A nanobody against a bacterial sigma factor

The target is an RNA polymerase sigma factor from Actinomycetota, possibly just one domain of it.

Target sequence: MPPLRRLDPDRVAEHLPRLYRAARAWTRSREEAEDLVQETYARVLARPRLLRNEDELGYLLRSLRNTLISQRRAQSRRPVTTELVDEATVGTRASDDPAQAVEIHQVYAAISQLPDEFKDALVAVDIAGLSYPEAARSLGVPEGTLTSRLFRARDRVARLLSD

Starting nanobody: QVQLVESGGGLAKPGGSLRLSCVATGTDFRLSAVGWYRQAPGKDRELVAEITPDGDTKYADSVKGRFTISRDDAKNAVYLQMSDLKSEDTAVYYCNIREPRIVNLRYGRYDYWGQGTRVTVSS

Predicted complex (target, then binder):
Amino acid sequence: MPPLRRLDPDRVAEHLPRLYRAARAWTRSREEAEDLVQETYARVLARPRLLRNEDELGYLLRSLRNTLISQRRAQSRRPVTTELVDEATVGTRASDDPAQAVEIHQVYAAISQLPDEFKDALVAVDIAGLSYPEAARSLGVPEGTLTSRLFRARDRVARLLSD
Amino acid sequence: QVQLVESGGGLAKPGGSLRLSCVATGTDFRLSAVGWYRQAPGKDRELVAEITPDGDTKYADSVKGRFTISRDDAKNAVYLQMSDLKSEDTAVYYCNIREPRIVNLRYGRYDYWGQGTRVTVSS
């Protein structure tokens, strides 16, 4: 049985690249994604959990999603403009290639159009890199539900991008 | 490498029945839409039936009520039960798997095809 470890800043930092990509898929701007990750880290490190290493990313992703939901509730109580869910911004910092940056923007824009349940499944597996069992545990659904949602999410994104 | 092996085709009389089978390897079958297309001589390939991982089905109007598609994810298999066969059902039937994937941060749908199994309906 793998040992349980308490989360600490070094463990959390190891997951940053994947968690940030998930945040970018769920938010409207680089700045919003950075703020989401920062707030999530503050929450999880304030009350560190005992976890197996293999469960850390799934827990962090669930925490990130819960933090996002909290931010959206606060935002809807004080509306300033219309919801900007489909304004996914360009620019991962992972690429200098202009053609690749444009294609990445189109992918994130398509993901932003998904219903939340399908978006969450796709983000957990295709963006954050969780296995099917890990993603199912992170999202609190049976694995069959996860794979069904993942199929729907992938198929819809592919249709949006084919024309 | 994806391989699709069809079986169950052959000669039938009008009003008869056949059951087509297709077994797949090298794919994520649980995450694929699977189905059957057919092509009669001189005609374009047309969809006959398709079934998604969650069991949603789509049928060509010409086969509704006569053909039933099903899948067995444990065996990586898709089946077409063909009943009340008509001469216009004569065609080569192709198994199809449509797999949505990410390739280099691009989503695409990738179609894989079997070699086909011939169905001939004649009196």

Numbering runs sequentially along each chain, not by an antibody scheme. All structures and outcomes here are computed predictions, untested by experiment.

The nanobody starts against a largely helical surface. In CDR1, Asp28 hydrogen-bonds to target Tyr132, Arg30 forms a salt bridge with Glu143, and Leu31 rests on Tyr132, Thr147, Leu150 and Phe151. CDR2 also touches Phe151, while its Asp54 and Asp56 pair with target Arg152. CDR3 stretches from target Glu103 to Leu161, mixing nonpolar contacts with salt bridges. Each mutant is made from the running best, initially this design, and compared with it.

Problem: What does p.Ala33Phe do in CDR1?

Solution: Predicted affinity is essentially unchanged, and the starting design stays. Both side chains lie against target Phe151. The pose shifts, creating a salt bridge from binder Glu99 to Arg154 but removing those polar links that Asp28 and Asp56 made. Gains and losses may cancel.

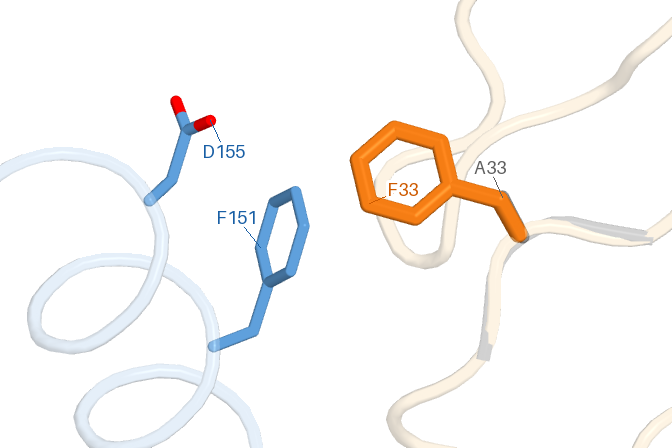
p.Ala33Phe near target Phe151 and Asp155, with the old binder laid onto the new pose, the old side chain gray, the new one orange and target residues blue. Here and below, any dashes link polar atoms that lie close in one sampled model; the text follows the consensus of the predictions, so the two can differ.

Problem: How does p.Ser32Arg, also in CDR1, fare?

Solution: Computed binding goes down. Serine only grazes target Phe151, and the mutant cannot be placed reliably. A long cation may be unwelcome near target Arg154, though no contact establishes this.

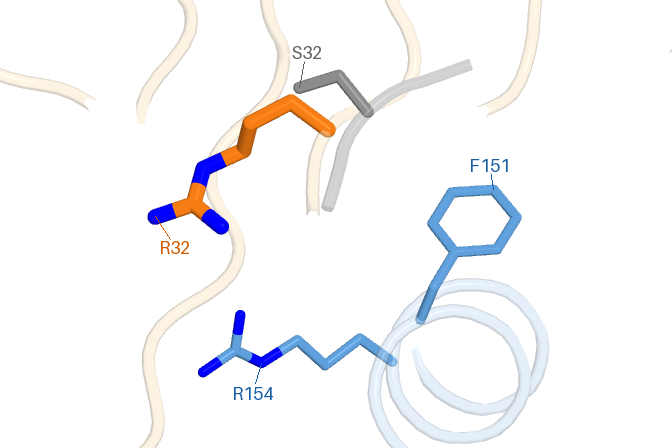
p.Ser32Arg with target Phe151 and Arg154.

Problem: What follows from p.Arg30Tyr?

Solution: It is predicted to impair binding. Neutral tyrosine cannot replace arginine's salt bridge to target Glu143, a plausible cause, although the new pose is uncertain.

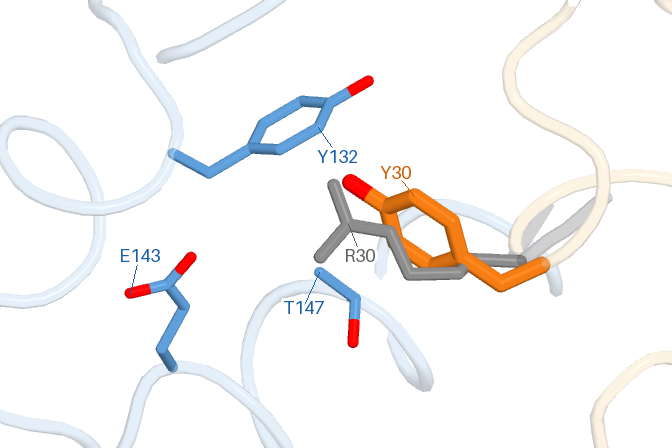
p.Arg30Tyr with target Tyr132, Glu143 and Thr147.

Problem: What happens when p.Ser32Glu accompanies p.Pro53Asp in CDR2?

Solution: Predicted affinity falls, with no dependable pose. Both original residues touch target Phe151, the serine only faintly. Carboxylates may suit that aromatic surface poorly, but their separate effects are unknown.

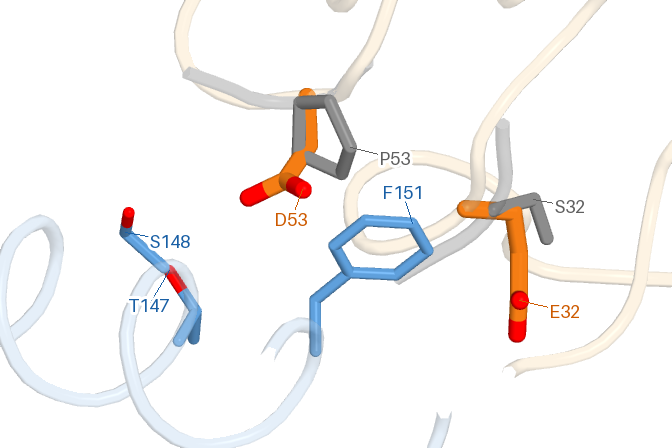
p.Ser32Glu and p.Pro53Asp, laid onto the earlier pose, with target Thr147, Ser148 and Phe151.

Problem: How does p.Ile102Phe in CDR3 compare?

Solution: Computed binding goes up, making this the running best. Phenylalanine lies against target Asp126, as isoleucine did, while the pose shifts and binder Leu105 leaves Ile104. The broader ring may fill the space better, but the contacts alone do not explain the gain.

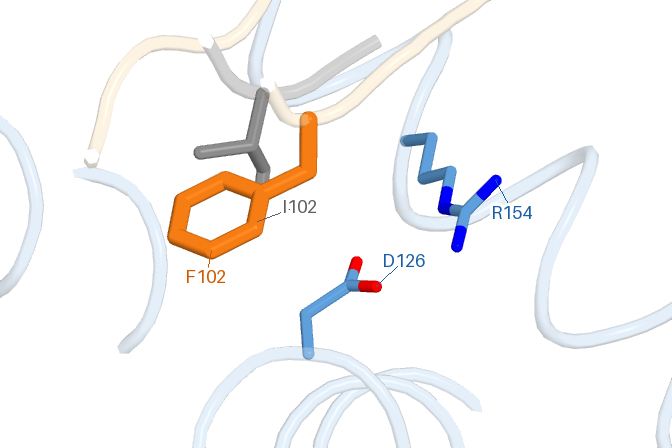
p.Ile102Phe with target Asp126 and Arg154.

Problem: What comes of combining p.Arg30Tyr and p.Pro53Trp?

Solution: Predicted affinity falls sharply, and the placement is uncertain. Arg30 had paired with target Glu143 and touched Thr147, while Pro53 sat on Phe151. The tyrosine was already unfavorable alone, and bulky tryptophan may add crowding.

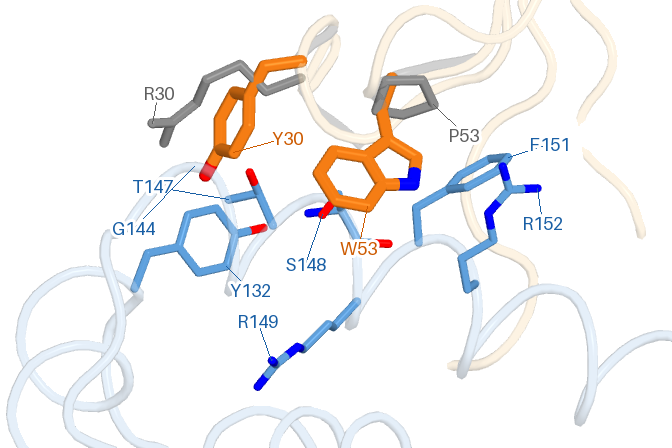
p.Arg30Tyr and p.Pro53Trp, laid onto the earlier pose, with target Tyr132, Thr147, Phe151 and Arg152.

Problem: What about p.Leu31Ile with p.Asp54Tyr?

Solution: Computed binding goes down steeply, leaving no trustworthy pose. Isoleucine branches closer to the backbone than the leucine that met target Tyr132, Thr147 and Leu150. Tyrosine removes the charge that paired with Arg152. Either could be responsible.

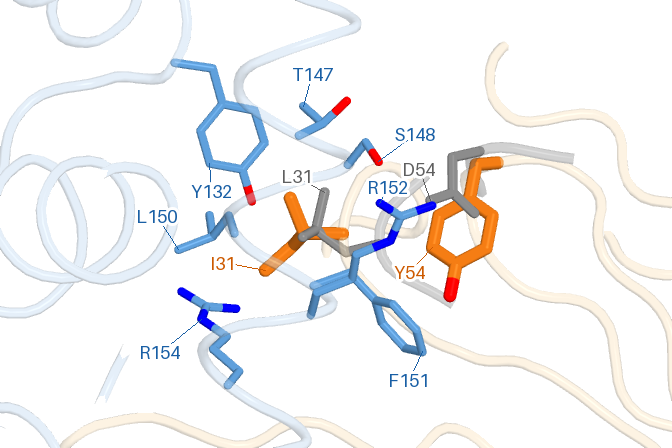
p.Leu31Ile and p.Asp54Tyr with target Tyr132, Thr147, Leu150 and Arg152.

Problem: How does CDR3 respond to p.Pro100Arg and p.Arg101Ile?

Solution: The pair is predicted to impair binding severely, and its pose is unresolved. Pro100 had nestled against target Phe151, Arg154 and Asp155, whereas Arg101 only brushed Arg154. Losing proline's compact, rigid ring is a possible cause, though it is not tested alone.

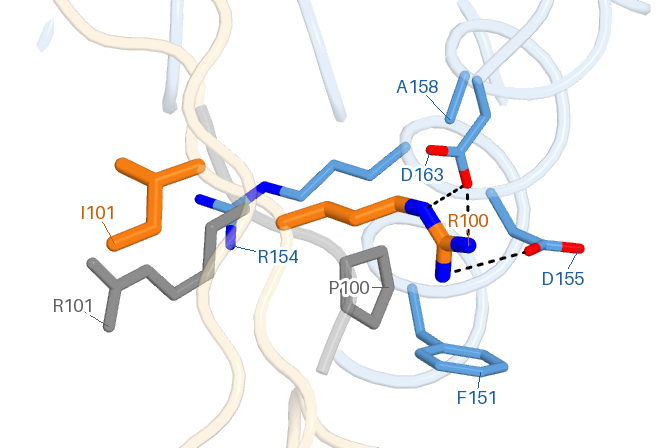
p.Pro100Arg and p.Arg101Ile with target Phe151, Arg154 and Asp155.

Problem: What is the effect of p.Leu31Pro?

Solution: Predicted affinity rises greatly, and the mutation joins Phe102 in the running best. Proline keeps leucine's partners, target Tyr132, Thr147 and Leu150. As the pose shifts, binder Asp54 hydrogen-bonds to Ser148 and Phe102 reaches target Val107, while Ala33 and Pro100 leave Phe151. Proline restricts the backbone, so it may hold CDR1 in a favorable shape.

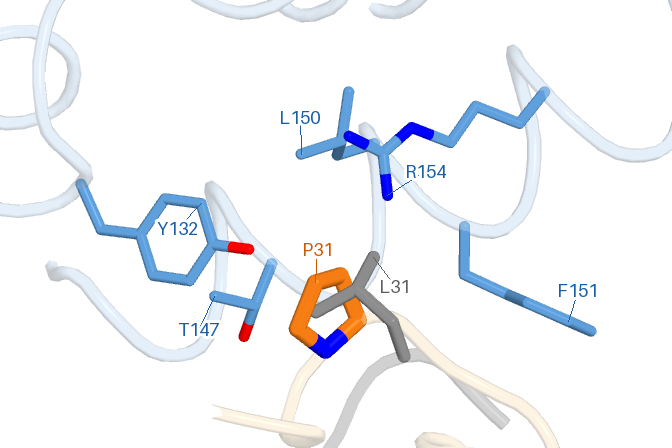
p.Leu31Pro with target Tyr132, Thr147 and Leu150.

Problem: How does p.Asp28Glu in CDR1 fare alongside p.Tyr107Pro in CDR3?

Solution: Computed binding goes down by a wide margin. Glutamate touches target Tyr132 just as aspartate did, and proline adds Val157 to tyrosine's contacts with Ala158 and Leu161. Despite some gains elsewhere, binder Pro31 loses Thr147 and Leu150. A disturbed CDR1 may be the cost, but neither mutation is isolated.

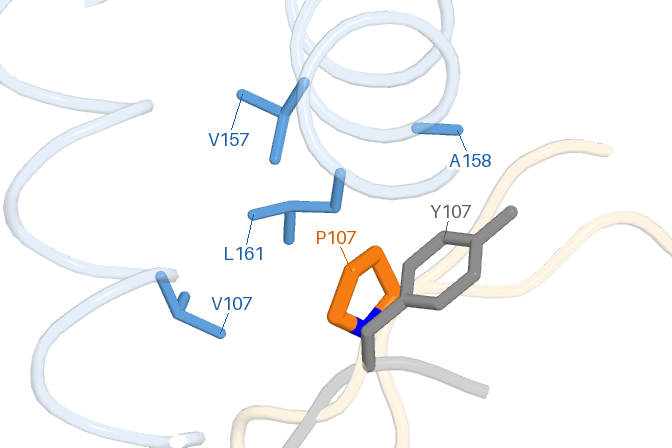
p.Tyr107Pro with target Val157, Ala158 and Leu161.

Problem: And if p.Tyr107Pro is paired with p.Arg98Tyr in CDR3?

Solution: This pair is predicted to improve binding, and both mutations enter the running best. Arg98 had no stable partner, whereas tyrosine lies against target Phe151 and Asp155 and hydrogen-bonds to the latter, suiting its aromatic ring and hydroxyl. Pro107 again covers Val157, Ala158 and Leu161. Binder Ala33 and Pro100 regain Phe151, though Asp28 leaves Tyr132. The credit belongs to the pair, and proline's contrasting results suggest that its companion matters.

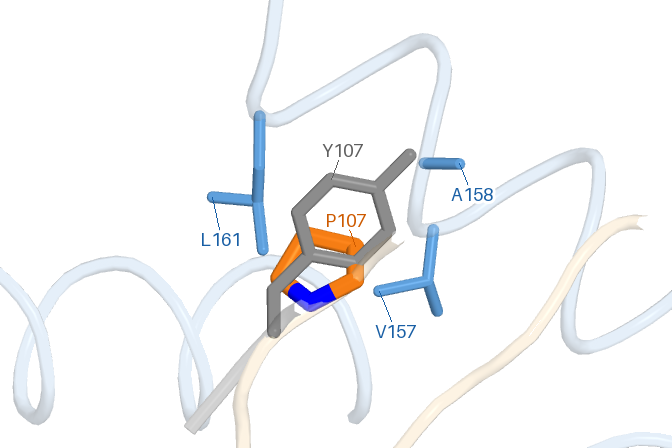
p.Tyr107Pro with target Val157, Ala158 and Leu161.

Problem: What does p.Pro107Val do?

Solution: Predicted affinity falls. Valine keeps target Ala158 and Leu161 but misses Val157, and binder Arg109 loses its hydrogen bond to Ser162. Both residues are small and nonpolar, so proline's shape or backbone constraint probably matters here.

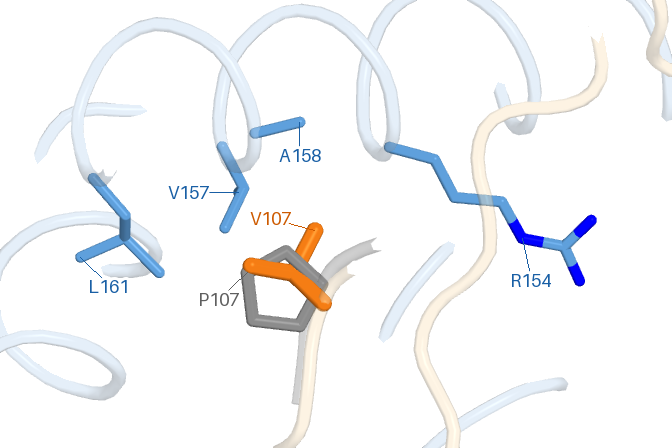
p.Pro107Val with target Val157, Ala158 and Leu161.

Problem: How does p.Arg109Lys in CDR3 compare?

Solution: Computed binding goes down. Lysine still touches target Ala158 and avoids arginine's close approach to the like-charged Arg159, but it drops the hydrogen bond to Ser162. Binder Leu105 also leaves target Val107. Arginine's reach and hydrogen bonding seem worth the nearby repulsion.

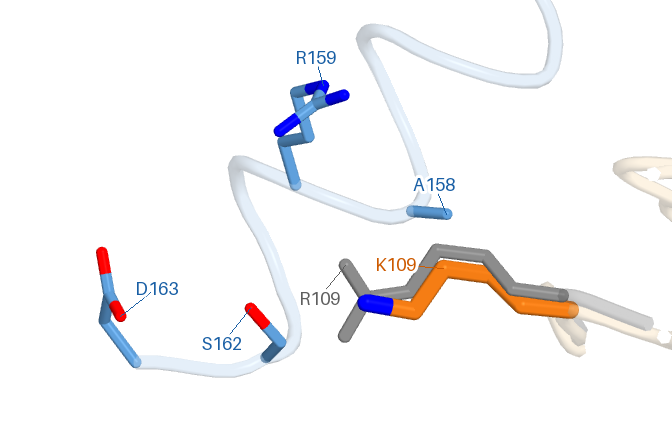
p.Arg109Lys with target Ala158, Arg159 and Ser162.

Problem: What results from p.Arg30Glu with p.Pro100Asn?

Solution: Predicted affinity falls a long way, and no reliable pose emerges. Glutamate puts a negative charge where arginine paired with target Glu143. Asparagine replaces the ring against Phe151, Arg154 and Asp155 with a more flexible, polar residue. Both could contribute.

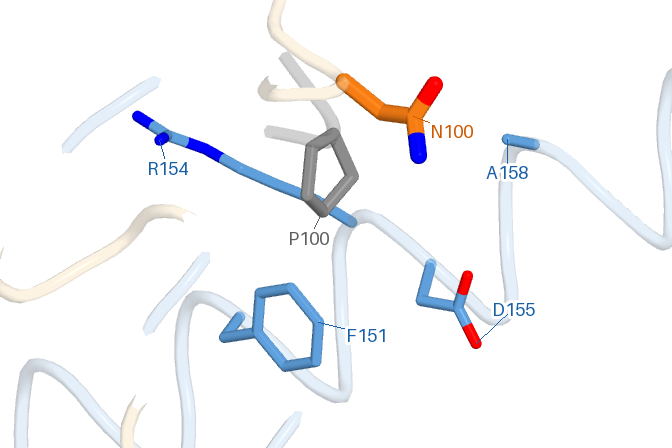
p.Pro100Asn with target Phe151, Arg154 and Asp155.

Problem: What happens with p.Pro53Leu and p.Phe102Leu together?

Solution: They are predicted to impair binding heavily, with the placement left in doubt. In the running best, Pro53 meets target Ser148 and Phe151, and Phe102 sits among target Val107, Ile111, Leu122, Asp126, Ile127 and Val157. Leucine may underfill that mostly hydrophobic pocket, reshape CDR2, or both.

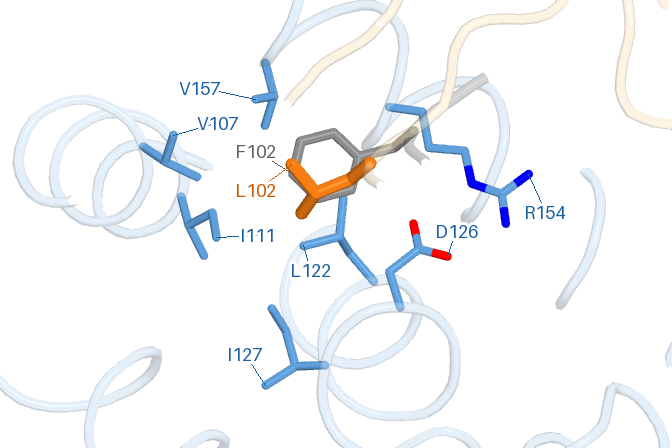
p.Phe102Leu with target Val107, Ile111, Leu122, Asp126, Ile127 and Val157.

Problem: How do p.Pro100His and p.Arg106Ser affect CDR3?

Solution: Computed binding goes down sharply. Histidine keeps target Arg154 and adds Ala158, but gives up Phe151 and Asp155. Serine skims Glu103, where arginine had no lasting contact. Although CDR1 gains contacts, binder Tyr98 loses Phe151 and its hydrogen bond, and Asp56 loses its salt bridge. Disruption around position 100 is plausible, but the serine cannot be excluded.

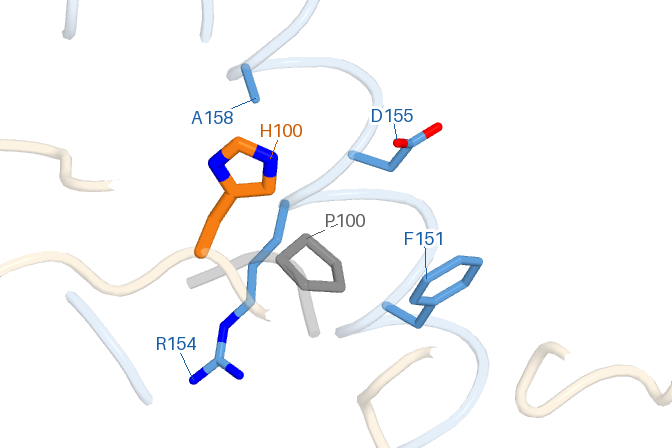
p.Pro100His with target Phe151, Arg154, Asp155 and Ala158.

Problem: What does p.Asp56Gln do in CDR2?

Solution: Predicted affinity holds about level, and the running best keeps aspartate. A hydrogen bond to target Arg152 replaces the salt bridge. This may suffice because binder Asp54 still supplies a negative charge.

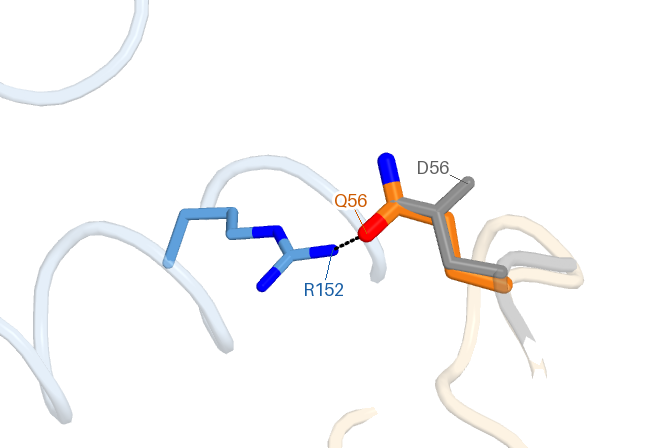
p.Asp56Gln with target Arg152.

The best design overall carries p.Leu31Pro, p.Arg98Tyr, p.Ile102Phe and p.Tyr107Pro. Its interface is modelled with confidence, and its predicted affinity is far above that of the start.

Final nanobody: QVQLVESGGGLAKPGGSLRLSCVATGTDFRPSAVGWYRQAPGKDRELVAEITPDGDTKYADSVKGRFTISRDDAKNAVYLQMSDLKSEDTAVYYCNIYEPRFVNLRPGRYDYWGQGTRVTVSS

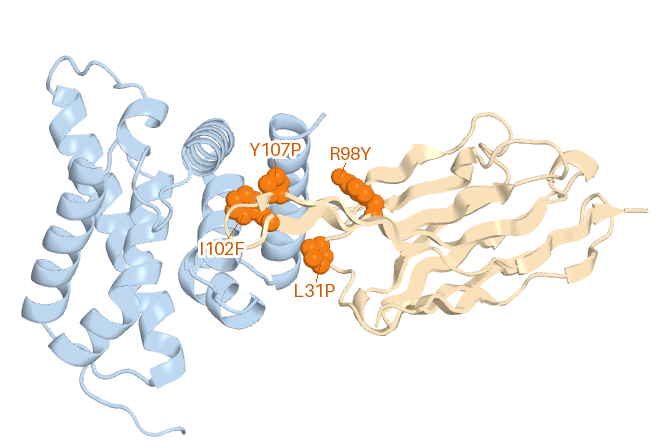
The final complex, with the target pale blue, the binder pale orange and side chains that differ from the start as orange spheres.

Against this target, the predictions favor aromatic side chains and rigid loops, flanked by matching charges. In CDR3, they favor Phe102 in the pocket lined by target Ile111, Leu122 and Ile127, Tyr98 against Phe151 and Asp155 together with Pro107 against Val157, Ala158 and Leu161, and Arg109 reaching Ser162. In CDR1, they favor Pro31 on target Tyr132 and Thr147, with Arg30 facing Glu143. Binder Pro53 and Pro100 beside target Phe151, and Asp54 opposite Arg152, look worth keeping, although they were changed only in double mutants.

The predictions tolerate phenylalanine at binder position 33 and glutamine at 56. They discourage removing the positive charge at 30, putting a charge at 32 (glutamate was tried only in a pair), and assuming that a similar residue will do, as with valine at 107 or lysine at 109.